The target is a BFN domain-containing protein from the Parcubacteria group, with the sequence: MLIEVYVKGVLEITNANMLILKEKNKNRYLAIYTGRYEATYISNALLGIDSERPLTQDLLLDVIMTLDAEIKFVTINEIIDGIYYSELVLEQNGETKKIDARPSDSIAIALKTQSPIYVDKEIFNANCVELEEDNENDSPVKEKLPEAFQDFIGGLSELDDLDKPPEK
The starting binder is a 73-residue minibinder: QKEEIKEMIESMMKMKGMSKEDLLELLKIGLIAFYKKIAKDGKVDEDEEKMLEELEEMIDVLEKMLEEEEKKQ
All structures and outcomes here are computed rather than measured, and any predicted effect on binding could be mistaken.

The first mutant carries two replacements, V44N in a loop of the binder and E49D in its third helix. Where they are made, this binder's predicted affinity is preserved. Neither Val44 nor Glu49 has a steady contact with the target, and Asn44 and Asp49 find none either. The modelled pose shifts and the binder's Glu25 leaves the target's Leu131, at no evident cost. Neither replacement is kept.

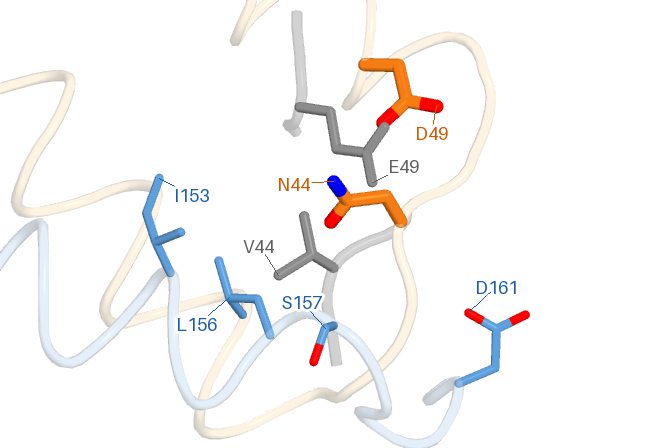
V44N and E49D, with the old side chains in gray, the new ones in orange and the target's Ile153, Leu156, Ser157 and Asp161 in blue. Throughout, dashed lines are the polar contacts of just the one model drawn; the text counts only contacts that most of the models share.

The next mutant combines L27M, in helix 2, with E56K, in helix 3. What happens to predicted binding with this pair is that it stays put. Leu27 lies against the target's Leu11, and Met27 does the same; both side chains are nonpolar and of similar bulk, which probably explains the tolerance. Position 56 has no steady contact before or after, even though its charge is reversed. The best design so far is still the starting one.

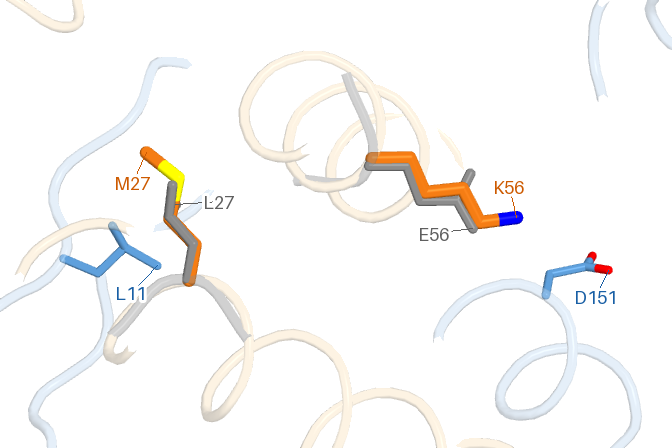
L27M and E56K, shown with the target's Leu11 and Asp151.

Another mutant joins K36S, in helix 2, to E54D, in helix 3. It seems that the pair, when placed in the best design so far, is unfavorable to predicted binding. Lys36 hydrogen-bonds to the backbone of the target's Cys128, whereas Ser36 only grazes Val129. Glu54 lies against Ile13, Thr14 and Asn15 and hydrogen-bonds to both loop residues, Thr14 and Asn15; Asp54 keeps a single hydrogen bond, to Thr14. Both new side chains are shorter, which may be why contacts disappear, but the two effects cannot be separated. Neither replacement is kept.

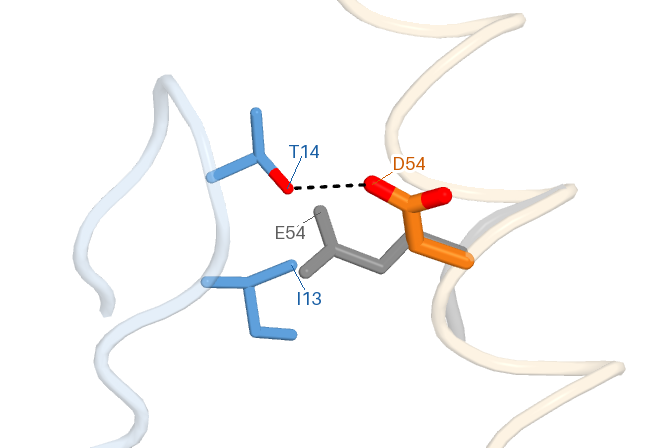
E54D, shown with the target's Ile13 and Thr14.

M12F in helix 1, A33L in helix 2 and K50Q in helix 3 come together in the next mutant. Their predicted consequence for complex formation with the target is no difference. Phe12 loses Met12's contact with Ile13. Leu33, larger than alanine, reaches Ile20, Tyr29, Leu30, Ala31 and Val129, and Gln50 gains a hydrogen bond to Asn15. Meanwhile the pose shifts and the binder's Glu25 gives up its hydrogen bond to the target's Tyr29. Gains and losses may simply offset one another. The best design so far is unchanged.

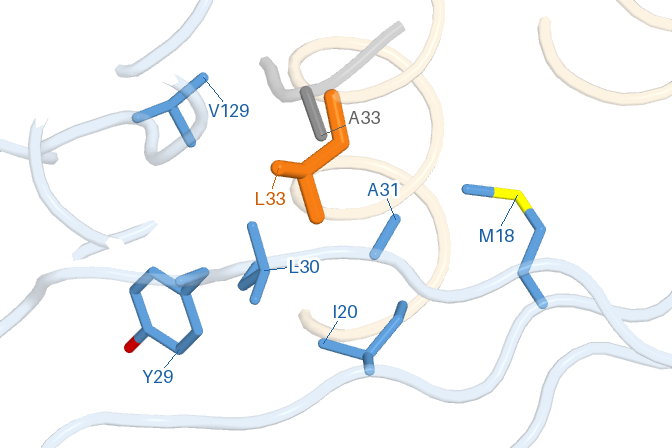
A33L, shown with the target's Met18, Ile20, Tyr29, Leu30, Ala31 and Val129.

The following mutant has K16W in helix 1, with L23I and K28I in helix 2. Where these are made, this binder's predicted affinity slips. Lys16 forms a salt bridge with the target's Glu12; Trp16 cannot, and rests on Val10 and Ser43 instead. Ile23 loses a slight contact with Leu11, while Ile28 gains one with Leu145. Met12 also leaves Ile13 as the pose shifts. Losing a charge pair is a plausible cause, though not an isolated one. None of the three is kept.

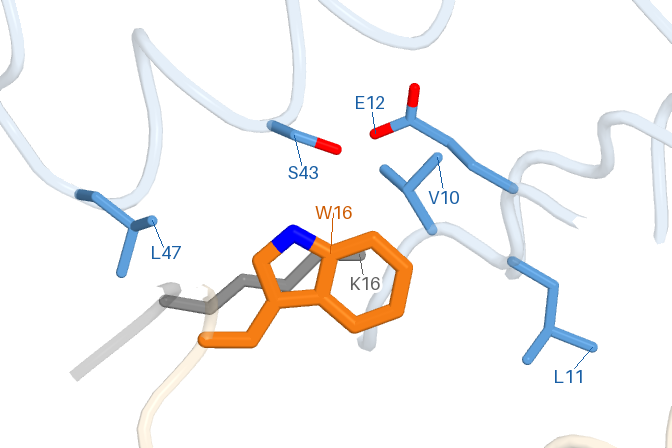
K16W, shown with the target's Val10, Leu11, Glu12, Ser43 and Leu47.

Three replacements in helix 2 follow: K28Q, G30A and I32A. What happens to predicted binding with them is that it goes up. Gln28 gives up a slight contact with Glu143. Ala30 settles against Met18, which Gly30 only brushed, and Ala32 keeps Val129 but loses Leu145. In the shifted pose, Lys36 adds a hydrogen bond to the backbone of Ala126 and touches Asn127 and Val129. The methyl group of Ala30 may help by adding nonpolar contact, but no single replacement can claim the gain. All three are carried forward, and this mutant becomes the best design so far.

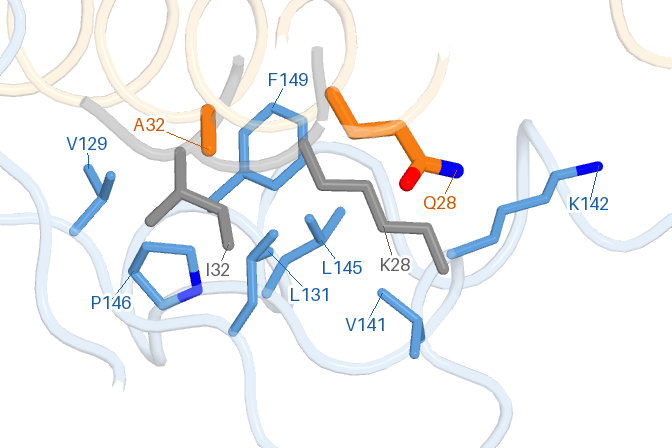
K28Q and I32A, shown with the target's Val129, Leu131, Val141, Lys142, Leu145, Pro146 and Phe149.

On that new background, one mutant pairs K40R, in helix 2, with M51Q, in helix 3. It seems that these, placed in the best design so far, are inconsequential for predicted binding. Arg40 keeps the hydrogen bond that Lys40 makes to Asn127, and the positive charge is retained. Met51 touches Asn15, Ala16 and Tyr33; Gln51 moves to Ile13 and hydrogen-bonds to the backbone of Thr14. Against this, Lys16 loses its salt bridge with Glu12, and Glu54 loses its hydrogen bonds to Asn15. The new polar contact may compensate for those losses. Neither replacement is kept.

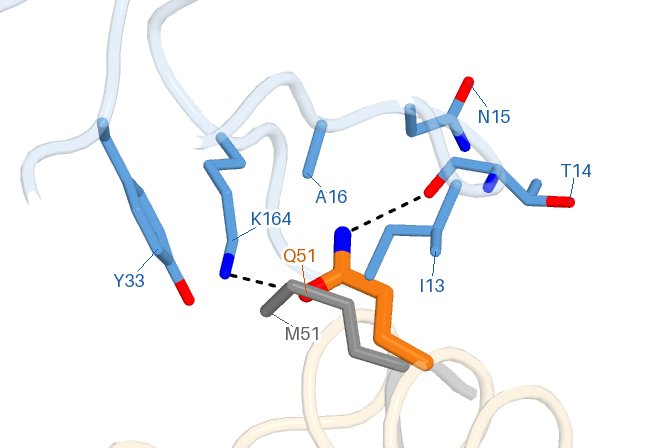
M51Q, shown with the target's Ile13, Thr14, Asn15, Ala16, Tyr33 and Lys164.

A32Q and Y35R, both in helix 2, are next combined with K72N, near the end of helix 3. Their predicted consequence for complex formation with the target is no difference. Gln32 still lies against Val129, as Ala32 does. Tyr35 gives up its contact with Ile153 when it becomes arginine, and position 72 has no steady contact either way. The contact at Ile153 is probably worth little. The best design so far stands.

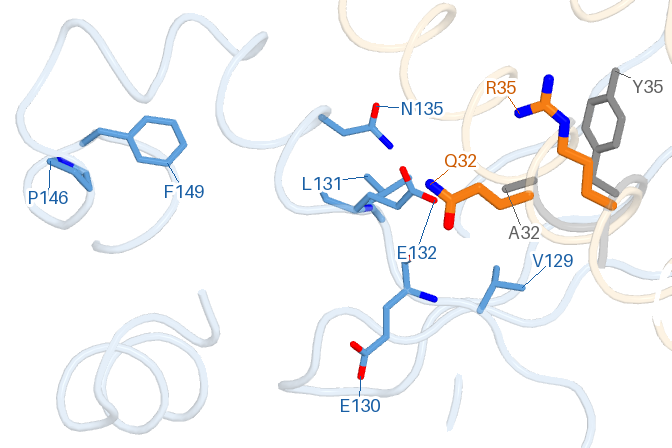
A32Q and Y35R, shown with the target's Val129, Glu130, Leu131, Glu132, Asn135, Pro146 and Phe149.

The next mutant holds Y35V, in helix 2, and M51F, in helix 3. Where these are made, this binder's predicted affinity slips. Val35 leaves Ile153 and merely grazes Phe149. Phe51 keeps Ala16 and Tyr33, adds Ile13 and Met18, and loses Asn15, so its own contacts do not account for the result. Elsewhere, Ala30 comes away from Met18, and the bulk of the new ring may be what disturbs the fit. Neither replacement is kept.

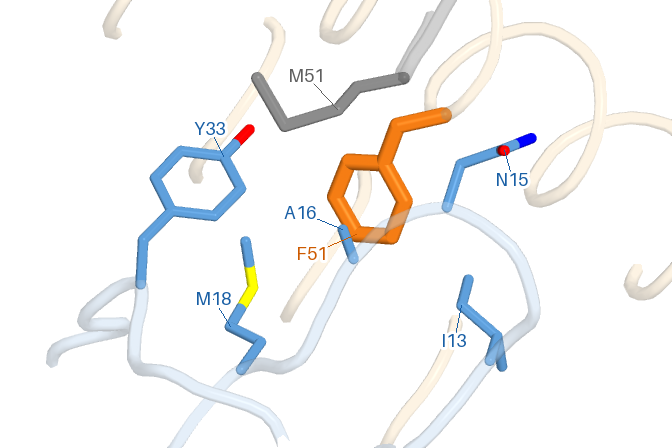
M51F, shown with the target's Ile13, Asn15, Ala16, Met18 and Tyr33.

K36L, in helix 2, is then joined with E54D, in helix 3. What happens to predicted binding with this pair is that it goes down. Leu36 still touches Asn127 and Val129 but cannot make Lys36's hydrogen bonds to the backbone of Ala126 and Cys128. Asp54 retains only a slight contact with Asn15. Lost polar contacts are the likely reason, at one position or both. The best design so far is unchanged.

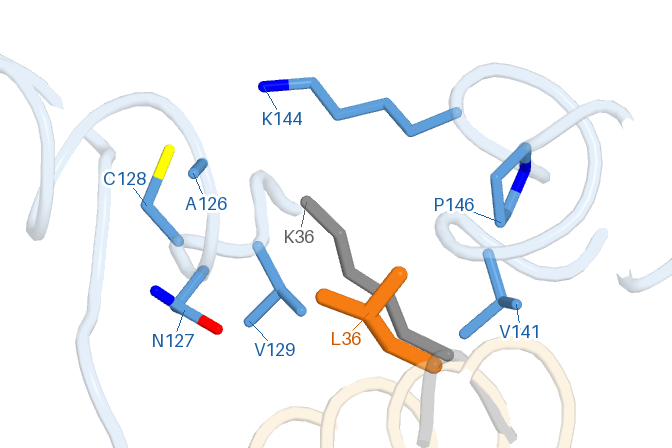
K36L, shown with the target's Ala126, Asn127, Cys128, Val129, Val141, Lys144 and Pro146.

Another mutant carries I29Y, in helix 2, and E63Y, in helix 3. It seems that the two, placed in the best design so far, are strongly unfavorable to predicted binding. Ile29 lies against the target's Ile20, Tyr29 and Leu131. The binder's new Tyr29 loses Ile20, though it gains a hydrogen bond to the target's own Tyr29. Glu54 also loses Ile13 and its hydrogen bonds to Asn15. A larger, partly polar ring probably suits this nonpolar patch poorly; position 63 has no steady contact before or after. Neither replacement is kept.

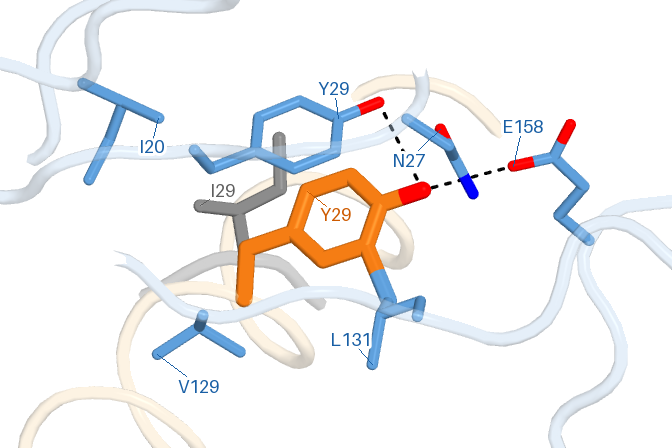
I29Y, shown with the target's Ile20, Asn27, Tyr29, Val129, Leu131 and Glu158.

Q28E, in helix 2, and E54R, in helix 3, make up the next mutant. Their predicted consequence for complex formation with the target is a loss. Glu28 merely brushes Ser139, where Gln28 has no steady contact. Arg54 retains slight contact with Ile13 and Thr14, but all of Glu54's hydrogen bonds to Thr14 and Asn15 are gone. That loss is the likelier cause, although Q28E is not excluded. The best design so far stays in place.

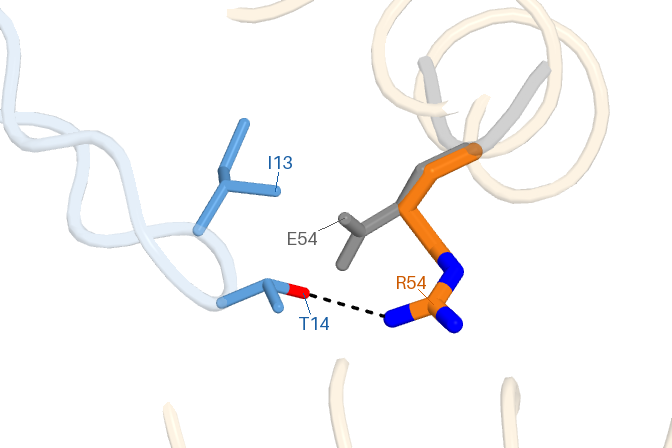
E54R, shown with the target's Ile13 and Thr14.

In helix 2, L27F and I29M are now made together. Where they are, this binder's predicted affinity slips a long way. The direct contacts do not explain it: Phe27 still lies against Leu11, and Met29 still meets Ile20, Tyr29 and Leu131. The visible loss is elsewhere, where the binder's Met58 leaves Ile13 as the pose shifts. Changes of side-chain shape may upset the packing, but which replacement matters is unknown. Neither is kept.

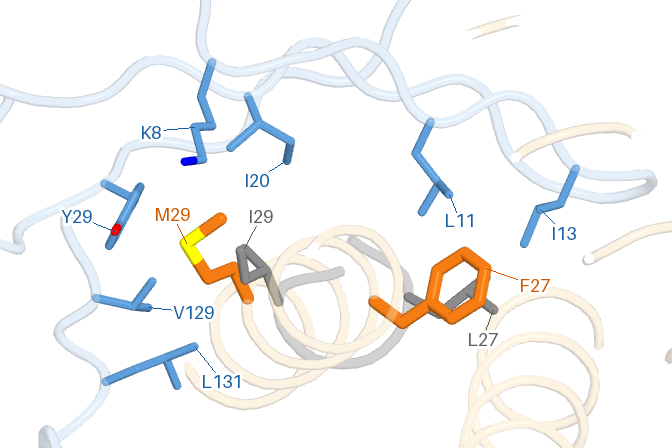
L27F and I29M, shown with the target's Lys8, Leu11, Ile13, Ile20, Tyr29, Val129 and Leu131.

The next mutant has M12L, in helix 1, and A39S, in helix 2. What happens to predicted binding with them is that it stays put. Leu12 has only slight contact with Glu12 and Ile13, where Met12 rests more firmly on Ile13. Position 39 lacks a steady contact with either residue. The edge contact made by Met12 is probably a minor one. The best design so far does not change.

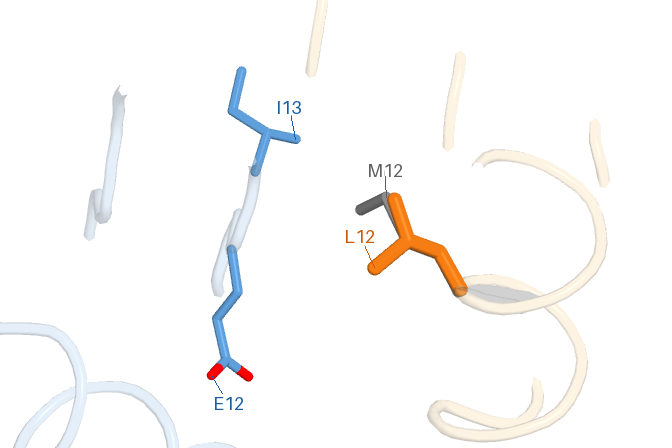
M12L, shown with the target's Glu12 and Ile13.

E25N, in helix 2, is combined with E54G and M58E, both in helix 3. It seems that the three, placed in the best design so far, are strongly unfavorable to predicted binding. Asn25 loses Glu25's salt bridge with Lys8, and Gly54, having no side chain, loses every hydrogen bond to Thr14 and Asn15. Glu58 stays against Ile13, but sets a charge beside a nonpolar residue. Each change could contribute, and their shares cannot be told apart. None is kept.

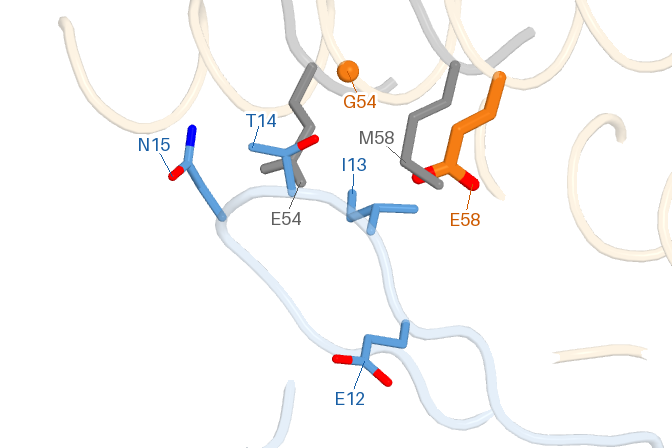
E54G and M58E, shown with the target's Glu12, Ile13, Thr14 and Asn15.

Y35M and K40R, in helix 2, next appear with E63M, in helix 3. Their predicted consequence for complex formation with the target is no difference. Met35 trades Tyr35's contact with Ile153 for a slight one with Leu145. Arg40 again preserves the hydrogen bond to Asn127, and position 63 remains without steady contact. Keeping the positive charge at 40 probably helps make that change harmless. The best design so far stands.

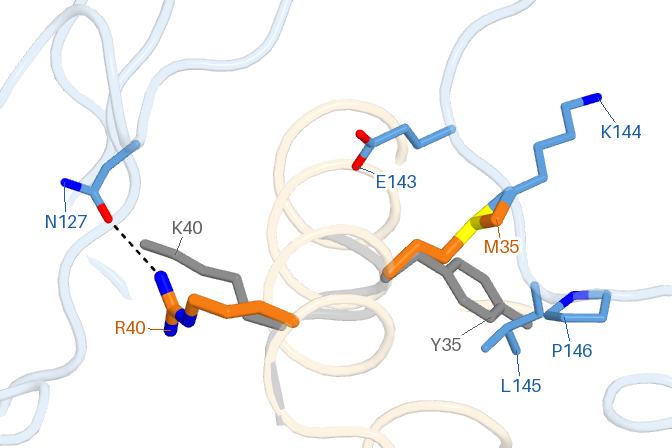
Y35M and K40R, shown with the target's Asn127, Glu143, Lys144, Leu145 and Pro146.

The next mutant contains A32W, in helix 2, with E54I and E63Y, in helix 3. Where these are made, this binder's predicted affinity slips. Trp32 gains Leu145, Pro146 and Phe149 besides Val129, and Tyr63 gains a hydrogen bond to the backbone of Val141. Ile54, however, keeps only Ile13, without any hydrogen bond to Thr14 or Asn15. The added contacts evidently do not make up for what is lost, perhaps chiefly at position 54. None of the three is kept.

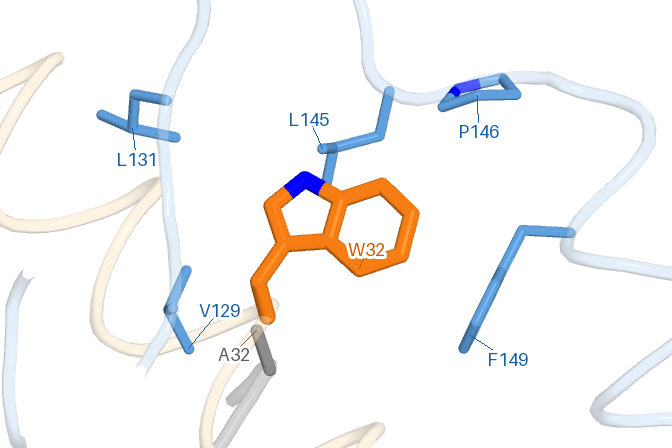
A32W, shown with the target's Val129, Leu131, Leu145, Pro146 and Phe149.

I29V, in helix 2, is paired with M51Q, in helix 3. What happens to predicted binding with the two is that it goes up. Val29 keeps Ile20, Tyr29 and Leu131 with a smaller nonpolar side chain. Gln51 once more exchanges Asn15, Ala16 and Tyr33 for Ile13 and a hydrogen bond to the backbone of Thr14. In the shifted pose, Asp22 forms a salt bridge with Lys8 and Glu25 one with Lys22, while Lys16 loses its own with Glu12. The new charge pairs may contribute, but the gain belongs to the mutant as a whole. Both replacements are carried forward.

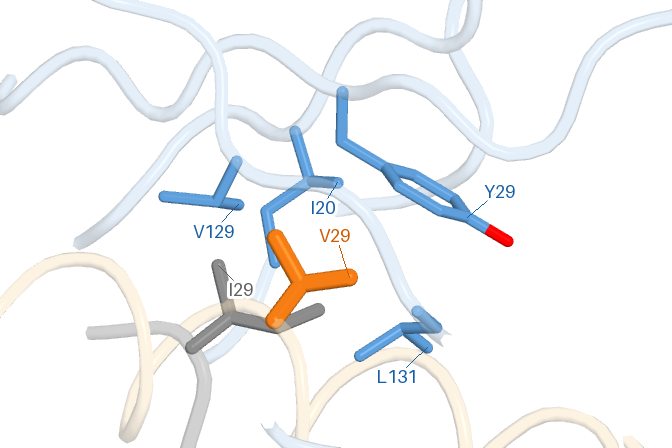
I29V, shown with the target's Ile20, Tyr29, Val129 and Leu131.

This last mutant is the best overall, predicted to bind far better than the starting design. It carries K28Q, I29V, G30A, I32A and M51Q: QKEEIKEMIESMMKMKGMSKEDLLELLQVALAAFYKKIAKDGKVDEDEEKQLEELEEMIDVLEKMLEEEEKKQ

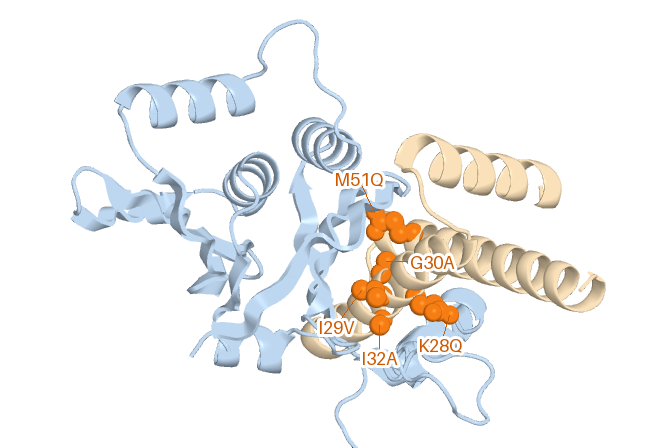
The whole final complex, with the target in pale blue, the binder in pale orange and the side chains that differ from the start as orange spheres.

The predictions favor a binder whose second helix supplies most of the interface. Its nonpolar side chains should be fitted to the target's strands: leucine at 27 against Leu11, a compact branched residue at 29 against Ile20, Tyr29 and Leu131, and alanine at 30 against Met18. Methionine is tolerated at 27, but phenylalanine there, and methionine or tyrosine at 29, occur only in mutants predicted to be far worse. At 32, alanine and glutamine both serve; tryptophan brings more contacts without a better prediction.

Charge matters around the target's Lys8 and Lys22, which acidic residues at 22 and 25 can pair with. Lys36 suits the exposed backbone at Ala126 and Cys128, and glutamate at 54 suits Thr14 and the neighboring loop. Aspartate, arginine, glycine and isoleucine at 54 all appear in weaker predicted binders, though always beside other replacements. Glutamine at 51 is acceptable and offers a hydrogen bond to Thr14, while phenylalanine there is suspect.

Positions 12 and 35 are more forgiving, and lysine or arginine serves equally at 40. What to avoid is trading a well-placed polar contact for bulk, or judging a replacement by the number of residues it touches.